# Mutating a nanobody against a bacterial acyl-CoA thioester hydrolase

The target is a bacterial acyl-CoA thioester hydrolase, an enzyme that cleaves acyl-CoA thioesters. The site spans a strand near its N-terminus, a helix with the loop that follows it, and the C-terminal helix.

Target: MTDTSTDLPGLDDFPARSRDKLRYGDTDRQGHVNNAVFSTLLETGRVELLYPGDGTTMSDEGAAWVIVRIELDLVGEITWPGSVDIGTRVAKVGRSSVTMQQGLFQDGRAVARATTVIVQMDDKTRGSRPLSEELAERFRALQG

Starting nanobody: EVQLVESGGGLVQAGGSLRLSCVASGINIQGRRMAWYRQPPGNERDWVATIVARLLLYADSVKGRFTVSRDNAKNTLYLQMNSLEPEDTATYYCWDKLDDIWGQGTLVTVSS

Predicted complex (target, then binder):
């Protein structure tokens, strides 16, 4: 939970952490990483939280996640070469939605922050679908 | 250098308990996604349990019998194994996802 006034979380404030290595192709000719790459890095963090590959998923049977809101603050440059650390945490668990907060860090310095709201949607009806109790508890275990 | 060192394996009778430890050096394990895997003799390595923050996940075959935990002050991951069955016989490994580091393994043998 981060209010908008003062507190900027560090990487250690995120229970889910990921890392991506930058490619030369991520940069323009002057070594600056394109803004579109910030979104790709954030997606890696969300995907690793939602699809951890350890025998369970973070979705209910017959449902899918839809992004309904993204807020992105670009707070620093990413430079090549190197890697980017990605922090992801759950800020809020709603009835059918989850609010995620993420940070991108290079060499310990924050370079971006994001808040994403995702909604669980029923595959057949295409309407929003309440989280099962088990799923909601799993997301609450990832709150920072 | 990052190292994970498992210990606590051994011979135990069915129905018994063991507690495995995985001591980490070179990283701070607090909050990290870490897991236990096991490799039964002559078989592939199977997922057992995962911990990330307060989230605990278990394979169906061990739910209710095994508990994963960590002690941040000792930088150690644990696997408490209760109600052991001969099918639990395996070499057990700990794994750190972020750096993709495995321990050397500790052998658990459950006799009938």

Nothing here is measured in a lab: every structure and outcome is computed. Numbering is sequential along each chain, not by an antibody scheme. Mutations are always in the binder, and each design is built on and compared with the template, the best design so far.

## R32→N/A53→G

R32 in CDR1 grazes target R17, and A53 in CDR2 rests on target P15. Is R32→N/A53→G a predicted gain, a loss or neutral?

A gain, and it becomes the template. Both new residues touch the target only lightly, and binder K97 loses its salt bridge to target E48. Less positive charge near R17 or less bulk near P15 may help, but the effects cannot be separated.

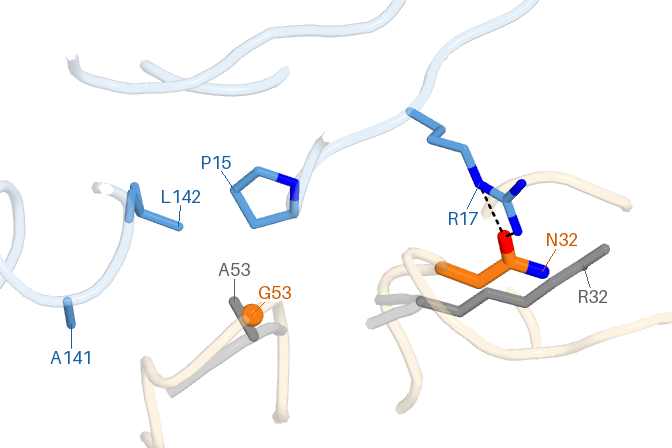
R32→N/A53→G near target P15 and R17, with old side chains gray, new ones orange and target residues blue. Each close-up shows one of several predicted models, with close polar atoms joined by dashes; the description keeps to bonds found in a majority of the models.

## N32→Y/L98→E

N32 brushes target R17, while L98 in CDR3 lies along target R17, S18 and R19. Is N32→Y/L98→E predicted to bind more strongly or more weakly?

Neither, so the template stays. Y32 packs on target R17 and S18, and both new residues hydrogen-bond to target R19. However, E98 sits near target E48, and repulsion may cancel the benefit.

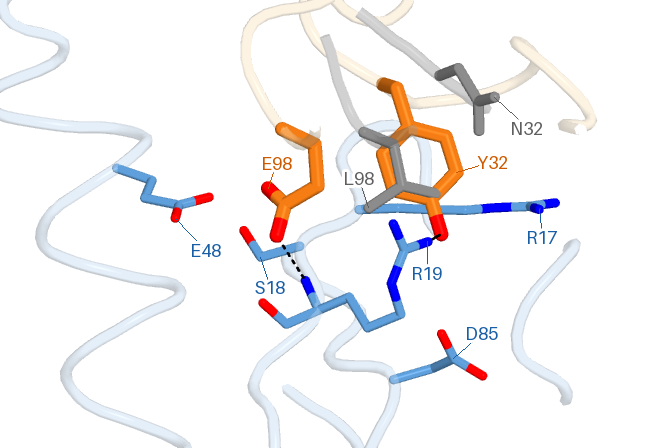
N32→Y/L98→E with target R17, S18, R19 and E48.

## G31→K

G31 in CDR1 skims target F14 through R17. What is G31→K likely to do to binding?

Likely nothing, and it is not kept. K31 packs on target P15 and binder K97 regains its bridge to target E48, apparently to little effect.

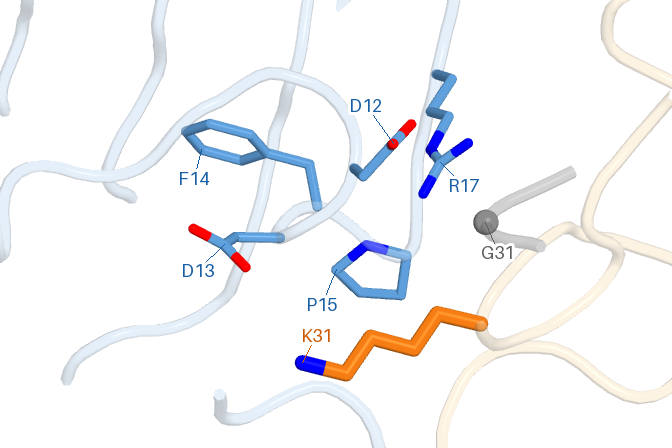
G31→K beside target D12, P15 and R17.

## N28→Y

N28 in CDR1 has only glancing contact with target D12 and R17. Briefly: N28→Y and binding?

No predicted effect, so the template stands. Y28 finds no steady contact, suggesting a peripheral position.

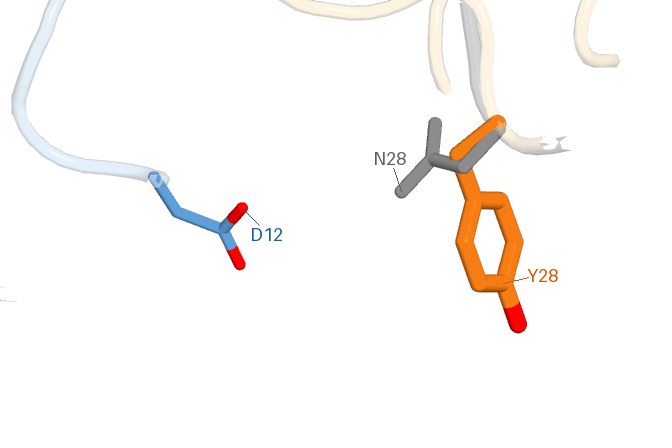
N28→Y near target D12.

## L98→I/D99→P

L98 covers target R17 through R19, and D99 forms a salt bridge with R19. How does predicted binding shift, if at all, with L98→I/D99→P?

It shifts downward. I98 keeps the same packing, but P99 has no steady contact. The lost salt bridge is the likelier cause, though proline may also constrain CDR3.

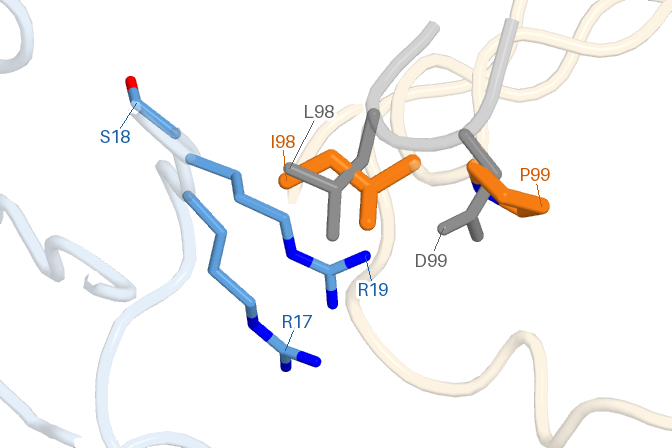
L98→I/D99→P opposite target R17, S18 and R19.

## N32→L/K97→T

N32 lightly touches target R17, and K97 in CDR3 just reaches target E48 and P52. Is N32→L/K97→T a gain, a loss or neutral?

A predicted loss. L32 packs on R17, while T97 loses touch with the target. Removing a positive charge near E48 may matter, but such faint contacts explain little.

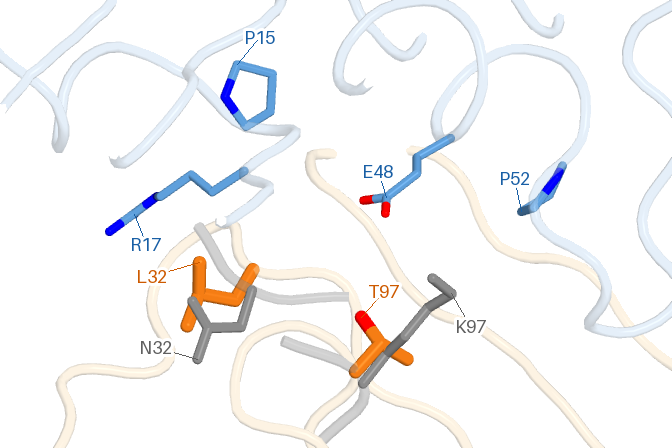
N32→L/K97→T with target R17, E48 and P52.

## G31→L/L55→Y

G31 skims target F14 through R17, and L55 in CDR2 sits against target R138, A141 and L142. Is G31→L/L55→Y a stronger or weaker binder?

Far weaker in the prediction, with no reliable pose. Tyrosine may fit poorly where leucine meets the C-terminal helix, though L31 could share the blame.

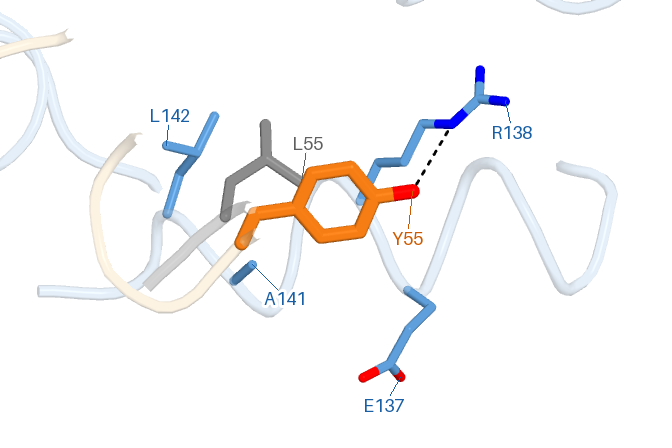
L55→Y by target R138, A141 and L142.

## T50→K/L57→T

In CDR2, T50 hydrogen-bonds to target D54 and L57 packs on target T56. What is T50→K/L57→T likely to do to binding?

Likely diminish it greatly. K50 forms a salt bridge with D54, but binder R33 loses its own, and T57 only grazes T56. The lysine may displace a better partner for D54, and the thinner packing could add to the cost.

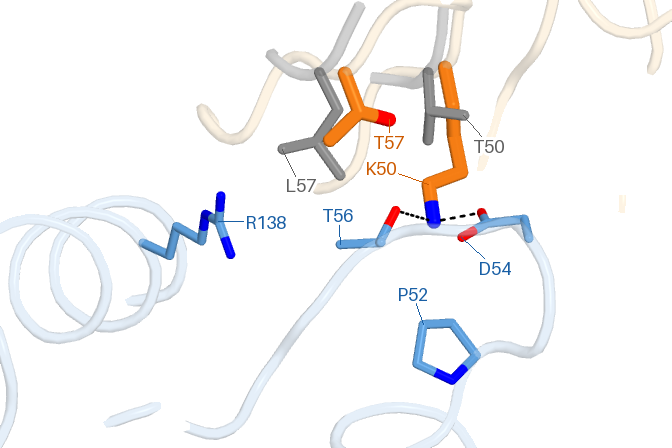
T50→K/L57→T with target D54 and T56.

## R33→Q/L55→R

R33 in CDR1 packs on target P52 and pairs with target D54, while L55 rests on the target's C-terminal helix. In short, how does R33→Q/L55→R affect binding?

It is predicted to impair it severely, leaving no dependable pose. Glutamine cannot form a salt bridge, and R55 would bring positive charge close to target R138. Either could be responsible.

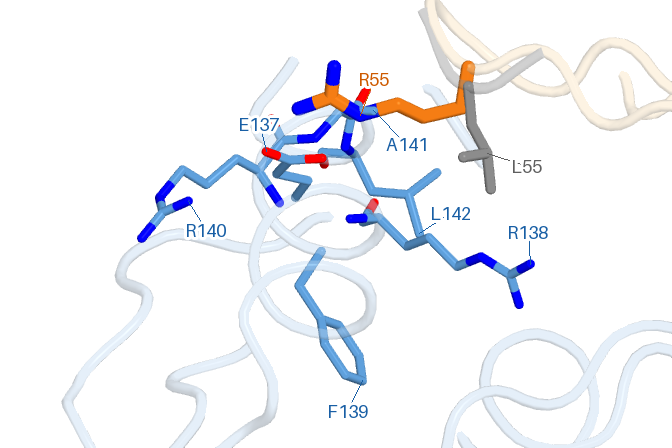
L55→R, laid onto the earlier design's pose, near target R138, A141 and L142.

## G53→M

Binder G53 makes slight contact with target P15 and A141. Does G53→M shift binding?

The prediction shifts downward. M53 packs on target P15 and L142, but binder V52 comes away from target A16. A long side chain here probably wedges its neighbor out of place.

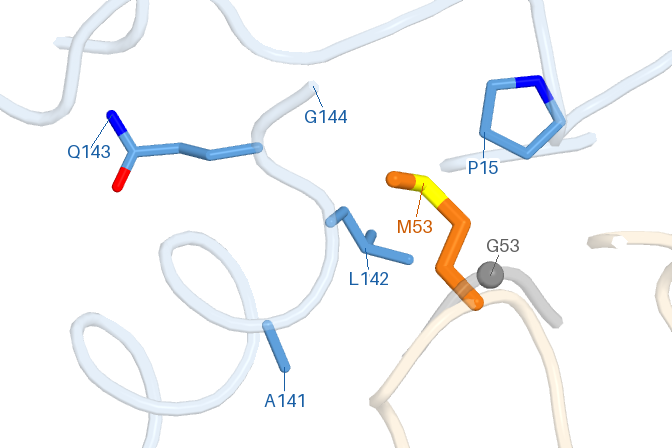
G53→M among target P15, A141 and L142.

## R33→K/L55→V

R33 contacts target P52 and D54, and L55 contacts target R138, A141 and L142. Does the conservative pair R33→K/L55→V count as a gain, a loss or neutral?

A large predicted loss, with no trustworthy pose. Charge and hydrophobicity are preserved, but both side chains are shorter, so reach may matter at one position or both.

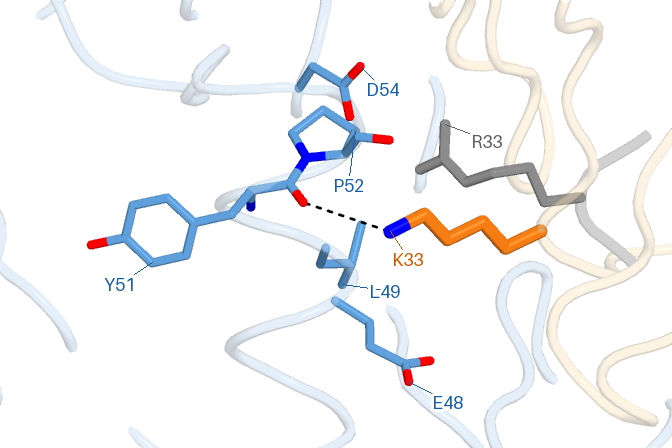
R33→K near target P52 and D54.

## I29→S/G31→H

I29 in CDR1 has no steady target contact, and G31 skims target F14 through R17. Is I29→S/G31→H stronger or weaker than the template?

Stronger, as predicted binding goes, and it becomes the template. H31 packs on target D12 and R17, framework residue W47 gains contact with target G55, and S29 stays clear. The histidine's packing is a plausible reason, although S29 could act through loop shape.

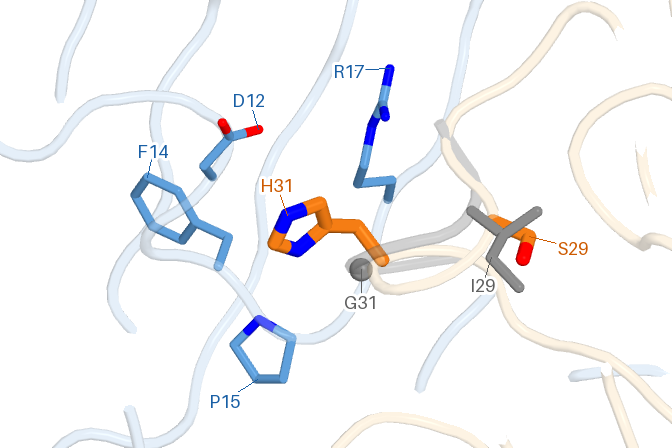
I29→S/G31→H near target D12 and R17.

## V52→W

V52 in CDR2 nestles against target A16 and L142. What will V52→W probably do to binding?

Probably diminish it sharply. W52 hydrogen-bonds to the backbone of target P15 and adds packing on target L49, P52 and T56. Yet binder H31 loses target R17 and binder L55 loses target L142, suggesting that the large ring pushes other contacts apart.

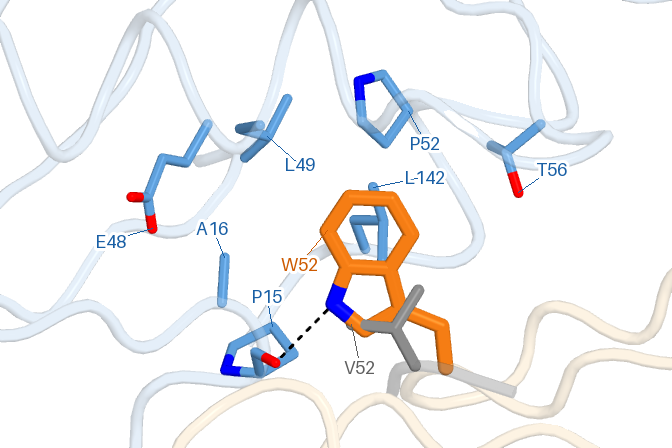
V52→W among target P15, A16, L49, P52, T56 and L142.

## R33→Y/T50→I

R33 engages target P52, D54 and T56, and T50 hydrogen-bonds to D54. Briefly: R33→Y/T50→I and binding?

It is strongly impaired in the prediction. Y33 packs on P52 and bonds to its backbone, but neither new residue holds D54. The pose shifts and binder H31 leaves target D12 and R17, probably because D54 no longer anchors the nanobody.

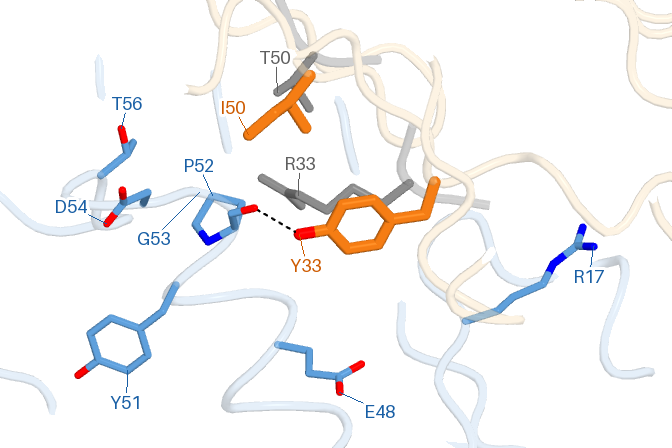
R33→Y/T50→I with target P52, D54 and T56.

## L55→P/D99→Y

L55 lies on target R138, A141 and L142, and D99 pairs with target R19. Which way, if any, does L55→P/D99→Y move predicted binding?

Far downward, and no convincing pose emerges. Proline may distort CDR2, while tyrosine gives up the salt bridge, so the design plausibly disturbs two separate footholds.

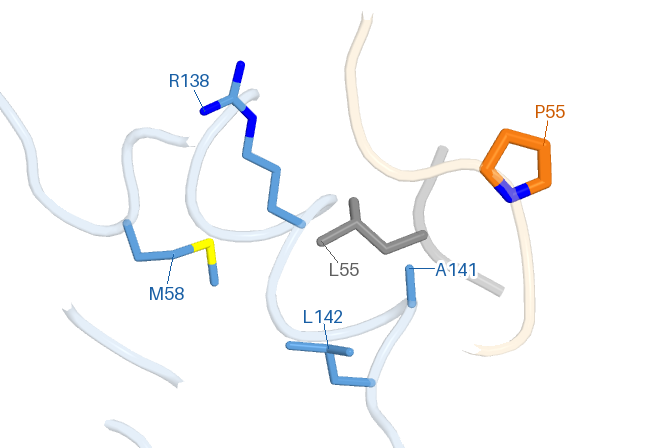
L55→P, laid onto the earlier design's pose, by target R138, A141 and L142.

## V52→A/L98→G

V52 packs on target A16 and L142, and L98 on target R17 through R19. Is V52→A/L98→G a gain, a loss or neutral?

A large predicted loss. A52 only grazes target A141 and L142, and G98 only target R17. Both are presumably too small to fill the space, though their shares are unknown.

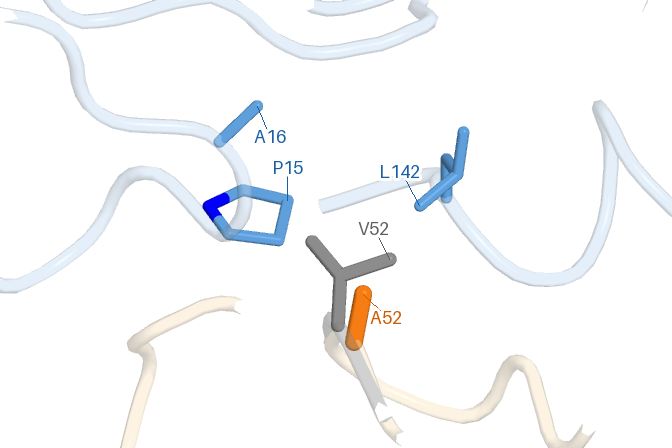
V52→A near target P15, A16 and L142.

## L57→Q

L57 now packs on target T56 and R138. Is L57→Q expected to bind more strongly or more weakly?

More strongly, and it becomes the template. Q57 keeps both contacts and adds a hydrogen bond to R138. Its amide probably suits these polar neighbors better than leucine's hydrocarbon tip.

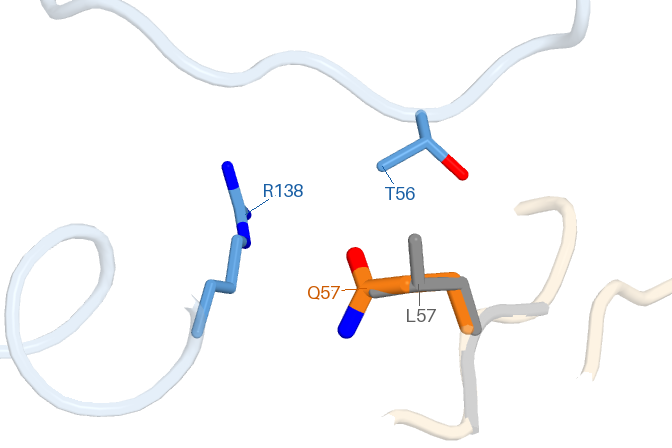
L57→Q with target T56 and R138.

## R33→K

R33 lies on target P52 and forms a salt bridge with target D54. What is R33→K alone likely to do to binding?

Likely diminish it greatly. K33 only brushes P52 and D54, and binder Q57 loses its hold on target R138. Positive charge alone appears insufficient without arginine's reach and broad guanidinium group.

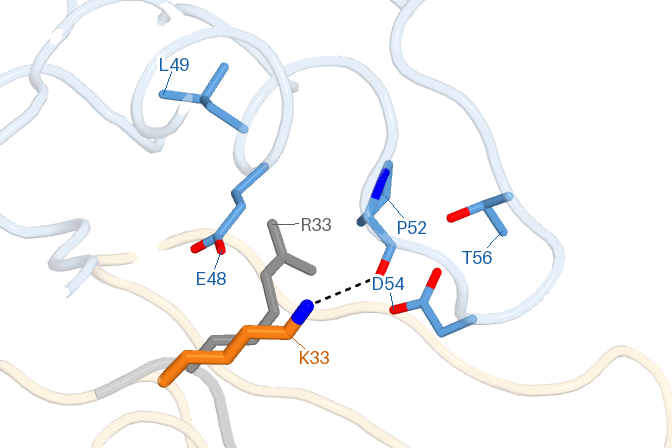
R33→K with target P52 and D54.

## The final design

The best design carries I29→S/G31→H/R32→N/A53→G/L57→Q. Its interface is confidently modelled, and it is predicted to bind far better than the start.

Final nanobody: EVQLVESGGGLVQAGGSLRLSCVASGINSQHNRMAWYRQPPGNERDWVATIVGRLLQYADSVKGRFTVSRDNAKNTLYLQMNSLEPEDTATYYCWDKLDDIWGQGTLVTVSS

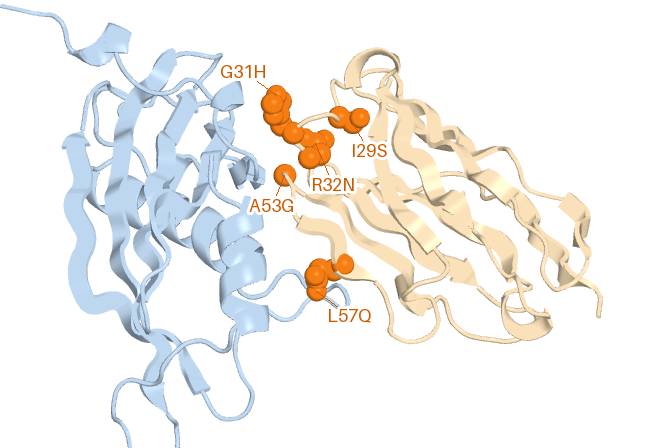
The final complex, with the target pale blue, the binder pale orange and the side chains that differ from the start as orange spheres.

## What does this target want from a binder?

At target D54, the predictions favor binder R33 for a salt bridge and T50 for a hydrogen bond. Even lysine is a poor substitute for R33.

Against the target's C-terminal helix, they favor mid-sized hydrophobic side chains at binder V52 and L55, little bulk at 53 and a polar Q57 facing target R138. Every design that replaces L55 loses a reliable pose, although each also carries another mutation. Binder R54, never varied, hydrogen-bonds to the backbone of target R140 and A141.

Near the target's N-terminus, the favored design has H31 on target D12 and R17, L98 along the strand and an acidic D99 at target R19.

The predictions argue against bulky residues at binder 52 or 53, shrinking 52 and 98 together, and giving up either salt bridge. New contacts tend not to help when they displace existing ones.